# Mutating a nanobody against a polymerase nucleotidyl transferase domain-containing protein

The target is a polymerase nucleotidyl transferase domain-containing protein from unclassified Chloroflexota.

Target sequence: MIGSKAVRQILYSLRKEAEQVLGKNLVDIFLFGSYAREDFTAESDIDILIVVNKSLTREEKNKMSCIISALSLENEVVIAYVIYKKEFFDNVGTPLILNVKEEGVKG

Starting nanobody, numbered sequentially like the target: QVQLQESGGGLVQAGSSLRLACAATGSSISNYVLGWYRQAPGKQRGMVAIIGPDNVTLYADSVKGRFTISRDNAKNTVYLQMNSLKPEDTATYYCHADDLSKYGGIYRNNFYWGQGTQVTVSS

A model of the two together, with the target as the first chain:
């Protein structure tokens, strides 16, 4: 089980890698869920929302998959993530989006 | 759901080459993130190379230029070509697959490991 400091380092590493892959397409990365609330257990996933300007190309999706798989294994954690366009994130009130806006932590 | 079986390990002299293979059964690996990891006695398991669905690759600094990961989706197999082997490459090499599945719009890691194959490089 990792603590809040280690999760923030994972977010920092993810941001750096995602900026190289996505460039200007990357808007924000949010931690949410139990790690953002600090009520996680050893069984908890790290829940991440990635906000982008436009839909990812196949190449971008595949590069992101590799980055996340490597970070997950290196840190012995399970990462669950979702990618939303900024337009959707700004204008739609799904339960996930509302949770991110209430409790989310920027990476 | 996927089972992984490594082969191709052995004892070789420094400077030699080996090719590891990892055959997958039970599911197609075409959309998986695949990789090779290694563990020497007394050390943590470390990444060697990763290959994504469209052959995007990542390598550990220690193996760049010497090792090449590849995949053959028709044979459901991932390979590691290891050239210019050094004694410090001695380890058990593990095949790894991540079925980064999407359910309800969410991607989540689902890891699978092989049993490992020993590579020993003598000086």
């Amino acid at each position: 089980m990792i603590g809040s400091k280690a999760v923030r380092q994972i977010l920092y590493s993810l941001r750096k890698e995602a900026e190289q892959v996505l460039g200007k397409n990357l808007v924000d990365i949010f931690l949410f869920g139990s790690y953002a609330r600090e009520d996680f257990t050893a069984e908890s996933d790290i829940d991440i929302l990635i906000v982008v300007n436009k839909s990812l190309t196949r190449e971008e999706k595949n590069k992101m998959s590799c980055i996340i798989s490597a970070l997950s294994l290196e840190n012995e954690v399970v990462i669950a993530y979702v990618i939303y366009k900024k337009e959707f994130f700004d204008n739609v009130g799904t339960p996930l989006i509302l949770n991110v806006k209430e409790e989310g932590v920027k990476g | 759901q996927v089972q992984l079986q490594e082969s191709g390990g052995g004892l070789v002299q420094a400077g030699s080459s080996l090719r590891l293979a990892c055959a997958a059964t039970g599911s197609s690996i075409s959309n998986y993130v695949l990789g090779w990891y290694r563990q020497a006695p007394g050390k943590q398991r470390g990444m060697v190379a990763i290959i994504g669905p469209d052959n995007v690759t990542l390598y550990a600094d220690s193996v760049k230029g010497r090792f090449t990961i590849s995949r053959d989706n028709a044979k459901n197999t991932v390979y590691l070509q290891m050239n210019s082997l050094k004694p410090e490459d001695t380890a058990t090499y593990y095949c790894h697959a991540d079925d980064l599945s999407k359910y309800g719009g969410i991607y989540r890691n689902n890891f699978y490991w092989g049993q490992g194959t020993q590579v020993t490089v003598s000086s």

All structures and binding effects described here were computed rather than measured.

## Trial 1: I51A

I51A was predicted to bind about as tightly as the starting design, which remained the current lead. Isoleucine and alanine alike only grazed target C66 from this CDR2 position. Nearby, binder V56 gained contact with target N62, while binder R108 lost contact with target A80.

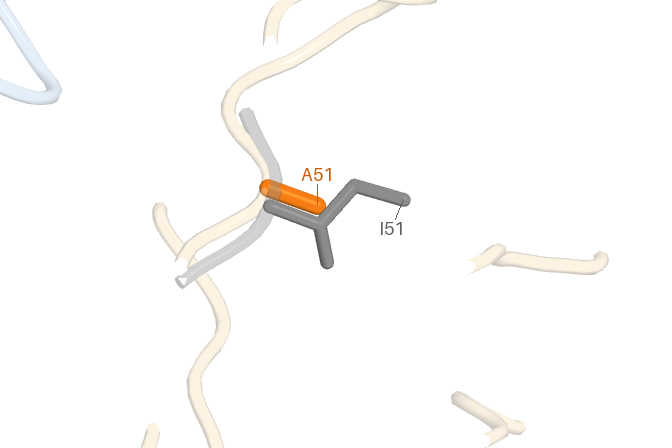
Close-up of I51A, with the old side chain gray and the new one orange; target residues, blue in the close-ups, are too distant to appear here. Dashes in these pictures mark polar contacts in a single prediction; some don't hold up in repeat predictions, and the text doesn't count them.

## Trial 2: V56S

Taken on its own, V56S appeared to disfavor predicted binding and was dropped. The CDR2 valine had rested against target K63, whereas the serine variant could not be placed reliably. A small polar group may be a poor partner for the hydrocarbon stretch of a lysine.

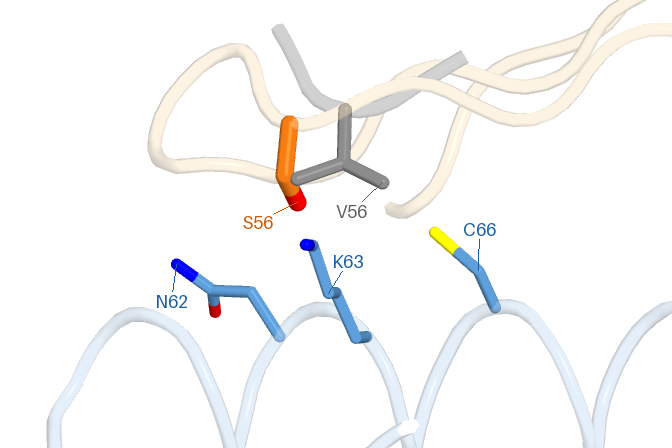
V56S with target N62, K63 and C66.

## Trial 3: V33P

V33P gave a weaker predicted binder than the current lead. In CDR1, valine had covered S65, C66 and S69 on a target helix. Proline yielded no dependable model of the complex, perhaps because its ring restricted the backbone and filled that space differently.

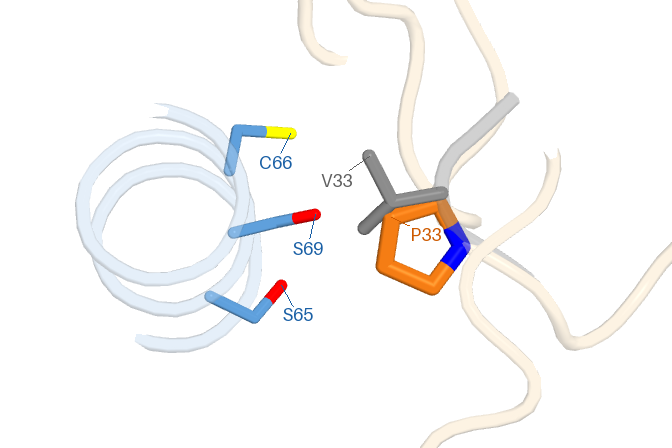
V33P with target S65, C66 and S69.

## Trial 4: L100P

L100P was predicted to make the binder less potent and was also set aside. The CDR3 leucine had touched target S65, but the variant's position on the target was uncertain. Proline may have distorted the loop as well as shortening the side chain.

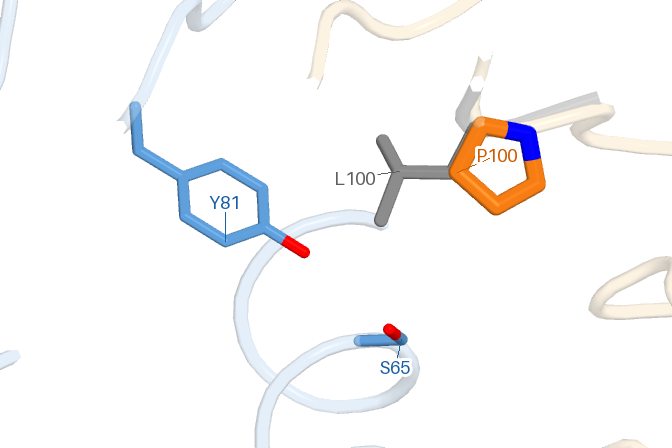
L100P with target S65 and Y81.

## Trial 5: G105D

G105D was predicted to favor complex formation and became the current lead. Glycine in CDR3 had merely brushed target Y81 and V82. Aspartate reached target Y84, lying against it and forming a hydrogen bond. A carboxylate is a good acceptor for a tyrosine hydroxyl, which plausibly explained the gain.

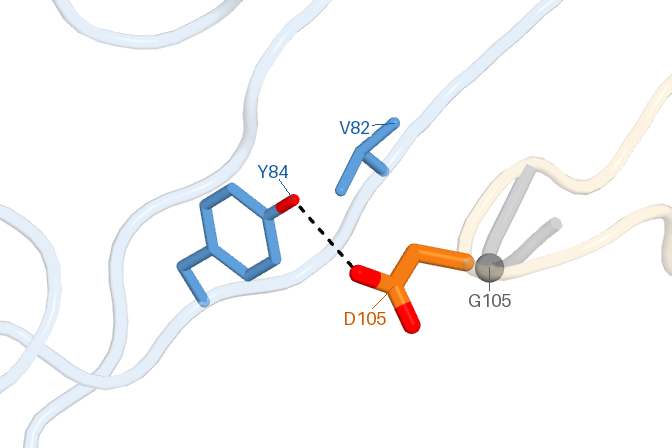
G105D with target V82 and Y84.

## Trial 6: N109I

With N109I, computed affinity fell far below that of the current lead. The CDR3 asparagine had hydrogen-bonded to target S72 and to the backbone of target I79, with which its own backbone also paired. Isoleucine has no polar side-chain atoms for such bonds, and no reliable binding arrangement emerged.

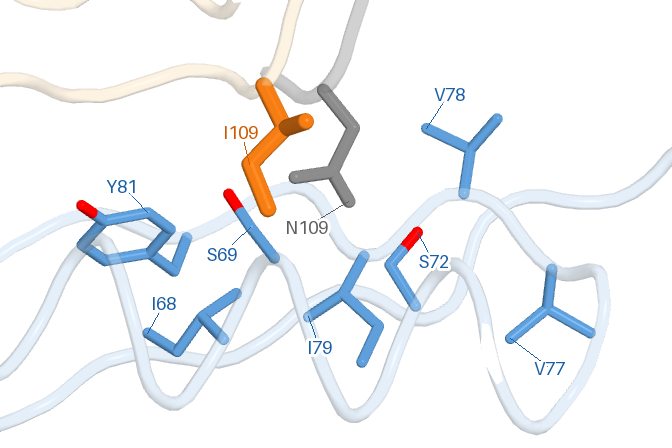
N109I with surrounding target residues, including S72 and I79.

## Trial 7: D54N

D54N was predicted to bind more loosely than the current lead. In that design, the CDR2 aspartate formed a salt bridge with target R58 and a hydrogen bond to target N62. Asparagine lost both and simply touched N62. Since the two side chains are similar in shape, the negative charge probably mattered.

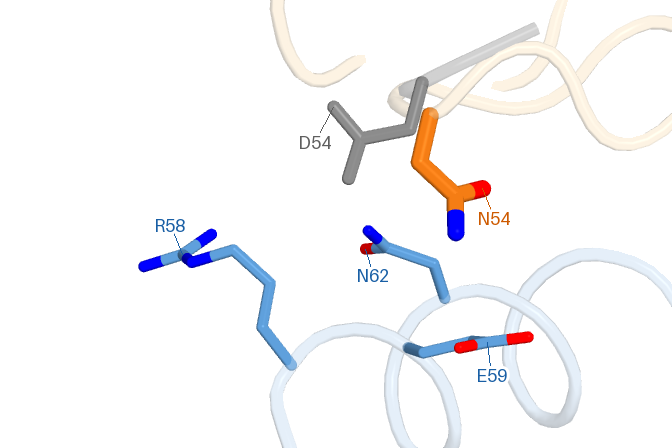
D54N with target R58, E59 and N62.

## Trial 8: R108N

On its own, R108N strongly disfavored predicted binding. The CDR3 arginine had lain across target V78 and A80 and formed a salt bridge with target D45. The variant could not be positioned with confidence. Short, neutral asparagine presumably lacked both the reach and the charge for this site.

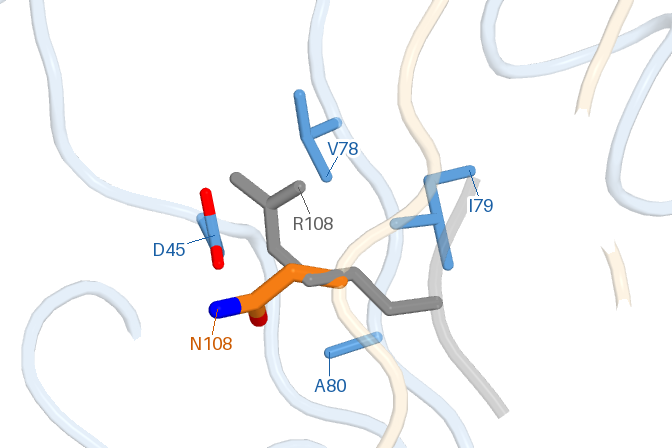
R108N with target D45, V78, I79 and A80.

## Trial 9: Y107P

Y107P produced a much weaker predicted binder, with no trustworthy placement on the target. The CDR3 tyrosine had packed against Y81 on a target strand, and their backbones had been hydrogen-bonded. Proline removes both the aromatic ring and the backbone NH, so either loss, or its rigidity, could have been responsible.

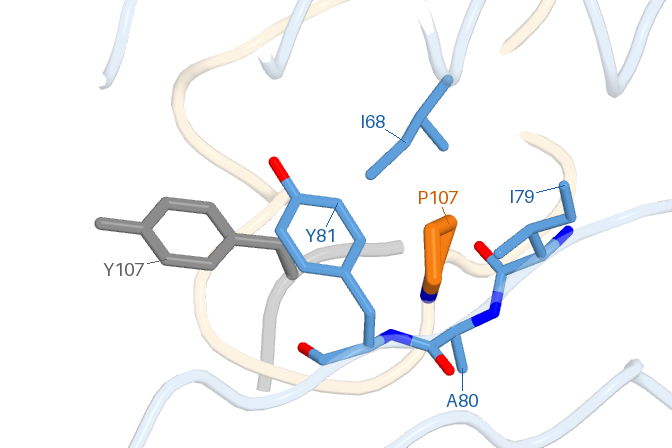
Y107P laid onto the earlier design's pose, with target I68, I79, A80 and Y81.

## Trial 10: R108K

R108K was expected to leave the binder about as potent as the current lead, and it was not carried forward. Lysine preserved the salt bridge with target D45 and the packing against target V78 and A80. Set beside R108N, this suggested that the position needed a long, positive side chain, though not specifically arginine.

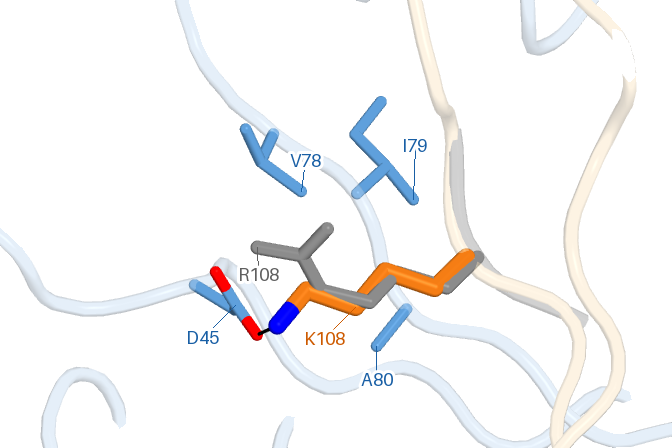
R108K with target D45, V78, I79 and A80.

## Trial 11: N109L

N109L was predicted to disfavor complex formation strongly. Leucine is close to asparagine in size, but its side chain cannot hydrogen-bond to target S72 or the I79 backbone. The variant again lacked a dependable model, pointing to lost polarity more than to isoleucine's particular shape.

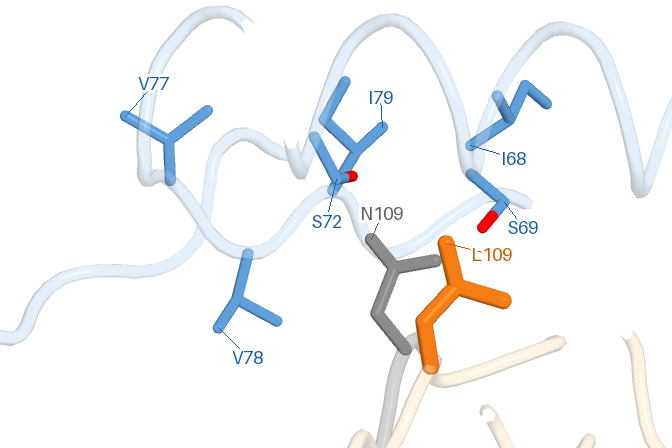
N109L with surrounding target residues, including S72 and I79.

## Trial 12: N109W

Computed affinity for N109W was far lower than for the current lead, and its placement was unresolved. Tryptophan can donate a hydrogen bond, but its bulky ring was unlikely to reproduce asparagine's fit between target S72 and I79. Together, the substitutions implied a need for a compact polar group.

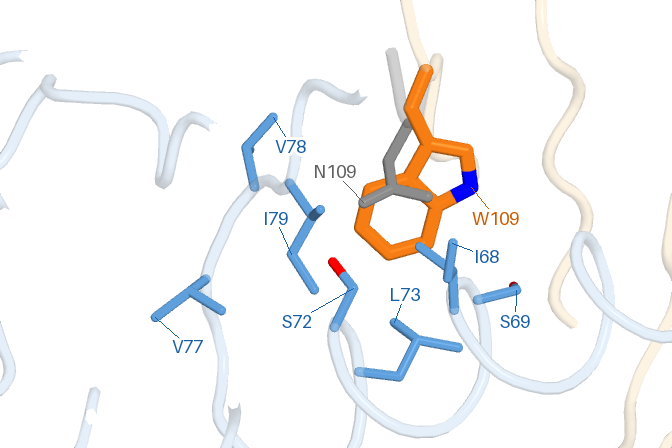
N109W laid onto the earlier design's pose, with target residues including S72, L73 and I79.

## Trial 13: V33I

V33I was predicted to bind more tightly and joined G105D in the current lead. Isoleucine touched the same target residues as valine: S65, C66 and S69. Binder N109 gained packing against target S72, while binder D98 and L100 lost theirs against target S69 and S65, respectively. Unlike proline, isoleucine keeps valine's branching and may have filled the space better, although the contacts alone did not explain the gain.

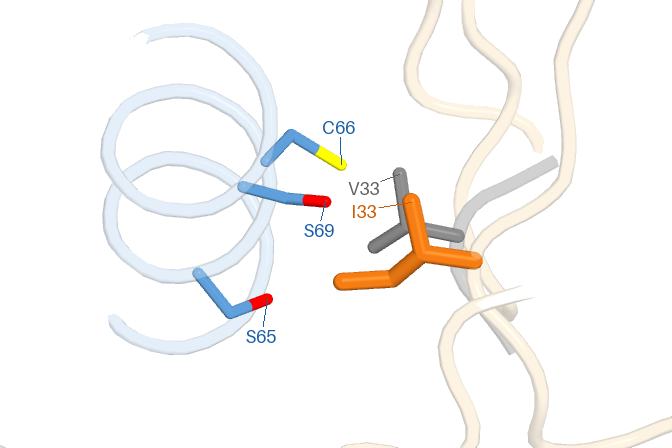
V33I with target S65, C66 and S69.

## Trial 14: P53E

Taken alone, P53E favored predicted binding and was added to the current lead. The CDR2 proline had made only slight contact with target N62, whereas glutamate hydrogen-bonded to it through the backbone. The benefit may therefore have come from freeing the backbone more than from adding charge. Elsewhere, binder R45 gained contact with target E74, and binder I33 and L58 lost contact with target C66.

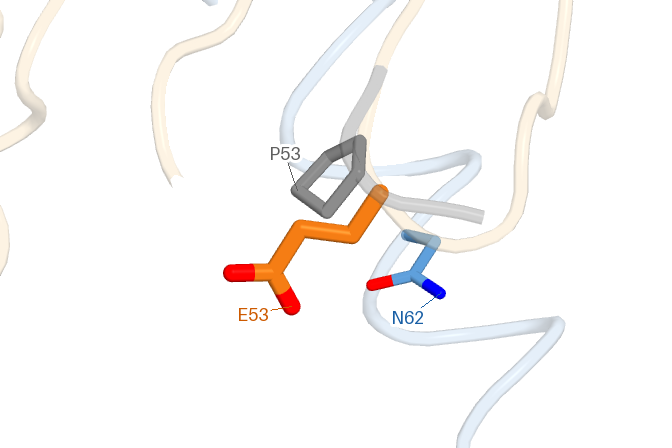
P53E with target N62.

## Trial 15: D105M

D105M gave a far weaker predicted binder than the current lead and was discarded. Methionine still lay against target Y84 but lacked aspartate's hydrogen bond. Contacts of binder R45 with target E74 and of binder I106 with target A80 also disappeared. Nonpolar packing apparently could not replace the carboxylate.

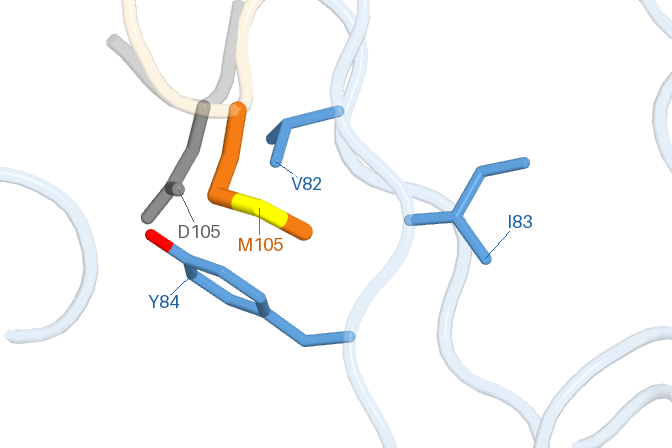
D105M with target V82, I83 and Y84.

## Trial 16: D105V

D105V was predicted to make the binder much less potent, leaving the current lead unchanged. Valine touched target V82 as well as Y84, but the hydrogen bond to Y84 was gone, as was a backbone hydrogen bond between binder M47 and target E74. As with methionine, the result suggested that polar chemistry mattered more here than added contact.

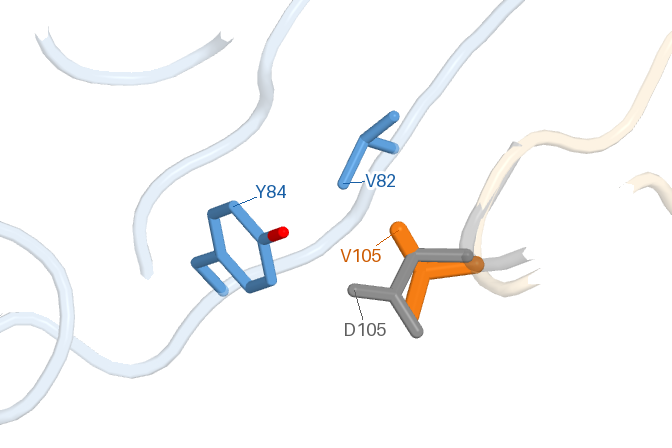
D105V with target V82 and Y84.

## The final design

The best design carried V33I, P53E and G105D. It was predicted to bind far better than the starting nanobody, with moderate confidence in the modelled interface.

Final sequence: QVQLQESGGGLVQAGSSLRLACAATGSSISNYILGWYRQAPGKQRGMVAIIGEDNVTLYADSVKGRFTISRDNAKNTVYLQMNSLKPEDTATYYCHADDLSKYGDIYRNNFYWGQGTQVTVSS

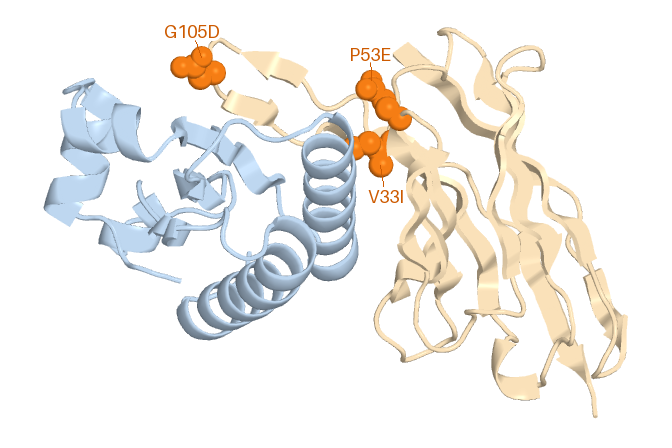
The final complex, with the target pale blue, the binder pale orange and the side chains that differ from the start as orange spheres.

## What this target wants from a binder

The predictions favor a CDR3 that runs along the target's strand, with binder Y107 and N109 pairing their backbones with target Y81 and I79. They favor compact, polar asparagine at binder 109, a long positive side chain at 108 for target D45, and aspartate at 105 for target Y84.

Against the target's helical surface, they favor branched hydrophobic residues at binder 33 and 56, with isoleucine preferred at 33. Aspartate suits 54, opposite target R58, and glutamate does better than proline at 53. Binder Y37, H96, F111 and W113 surround target L73 in the model, although these positions were not tested.

The changes to avoid, on these predictions, are proline at binder 33, 100 or 107, hydrophobic replacements at 105 or 109, serine at 56, and loss of charge at 54 or 108.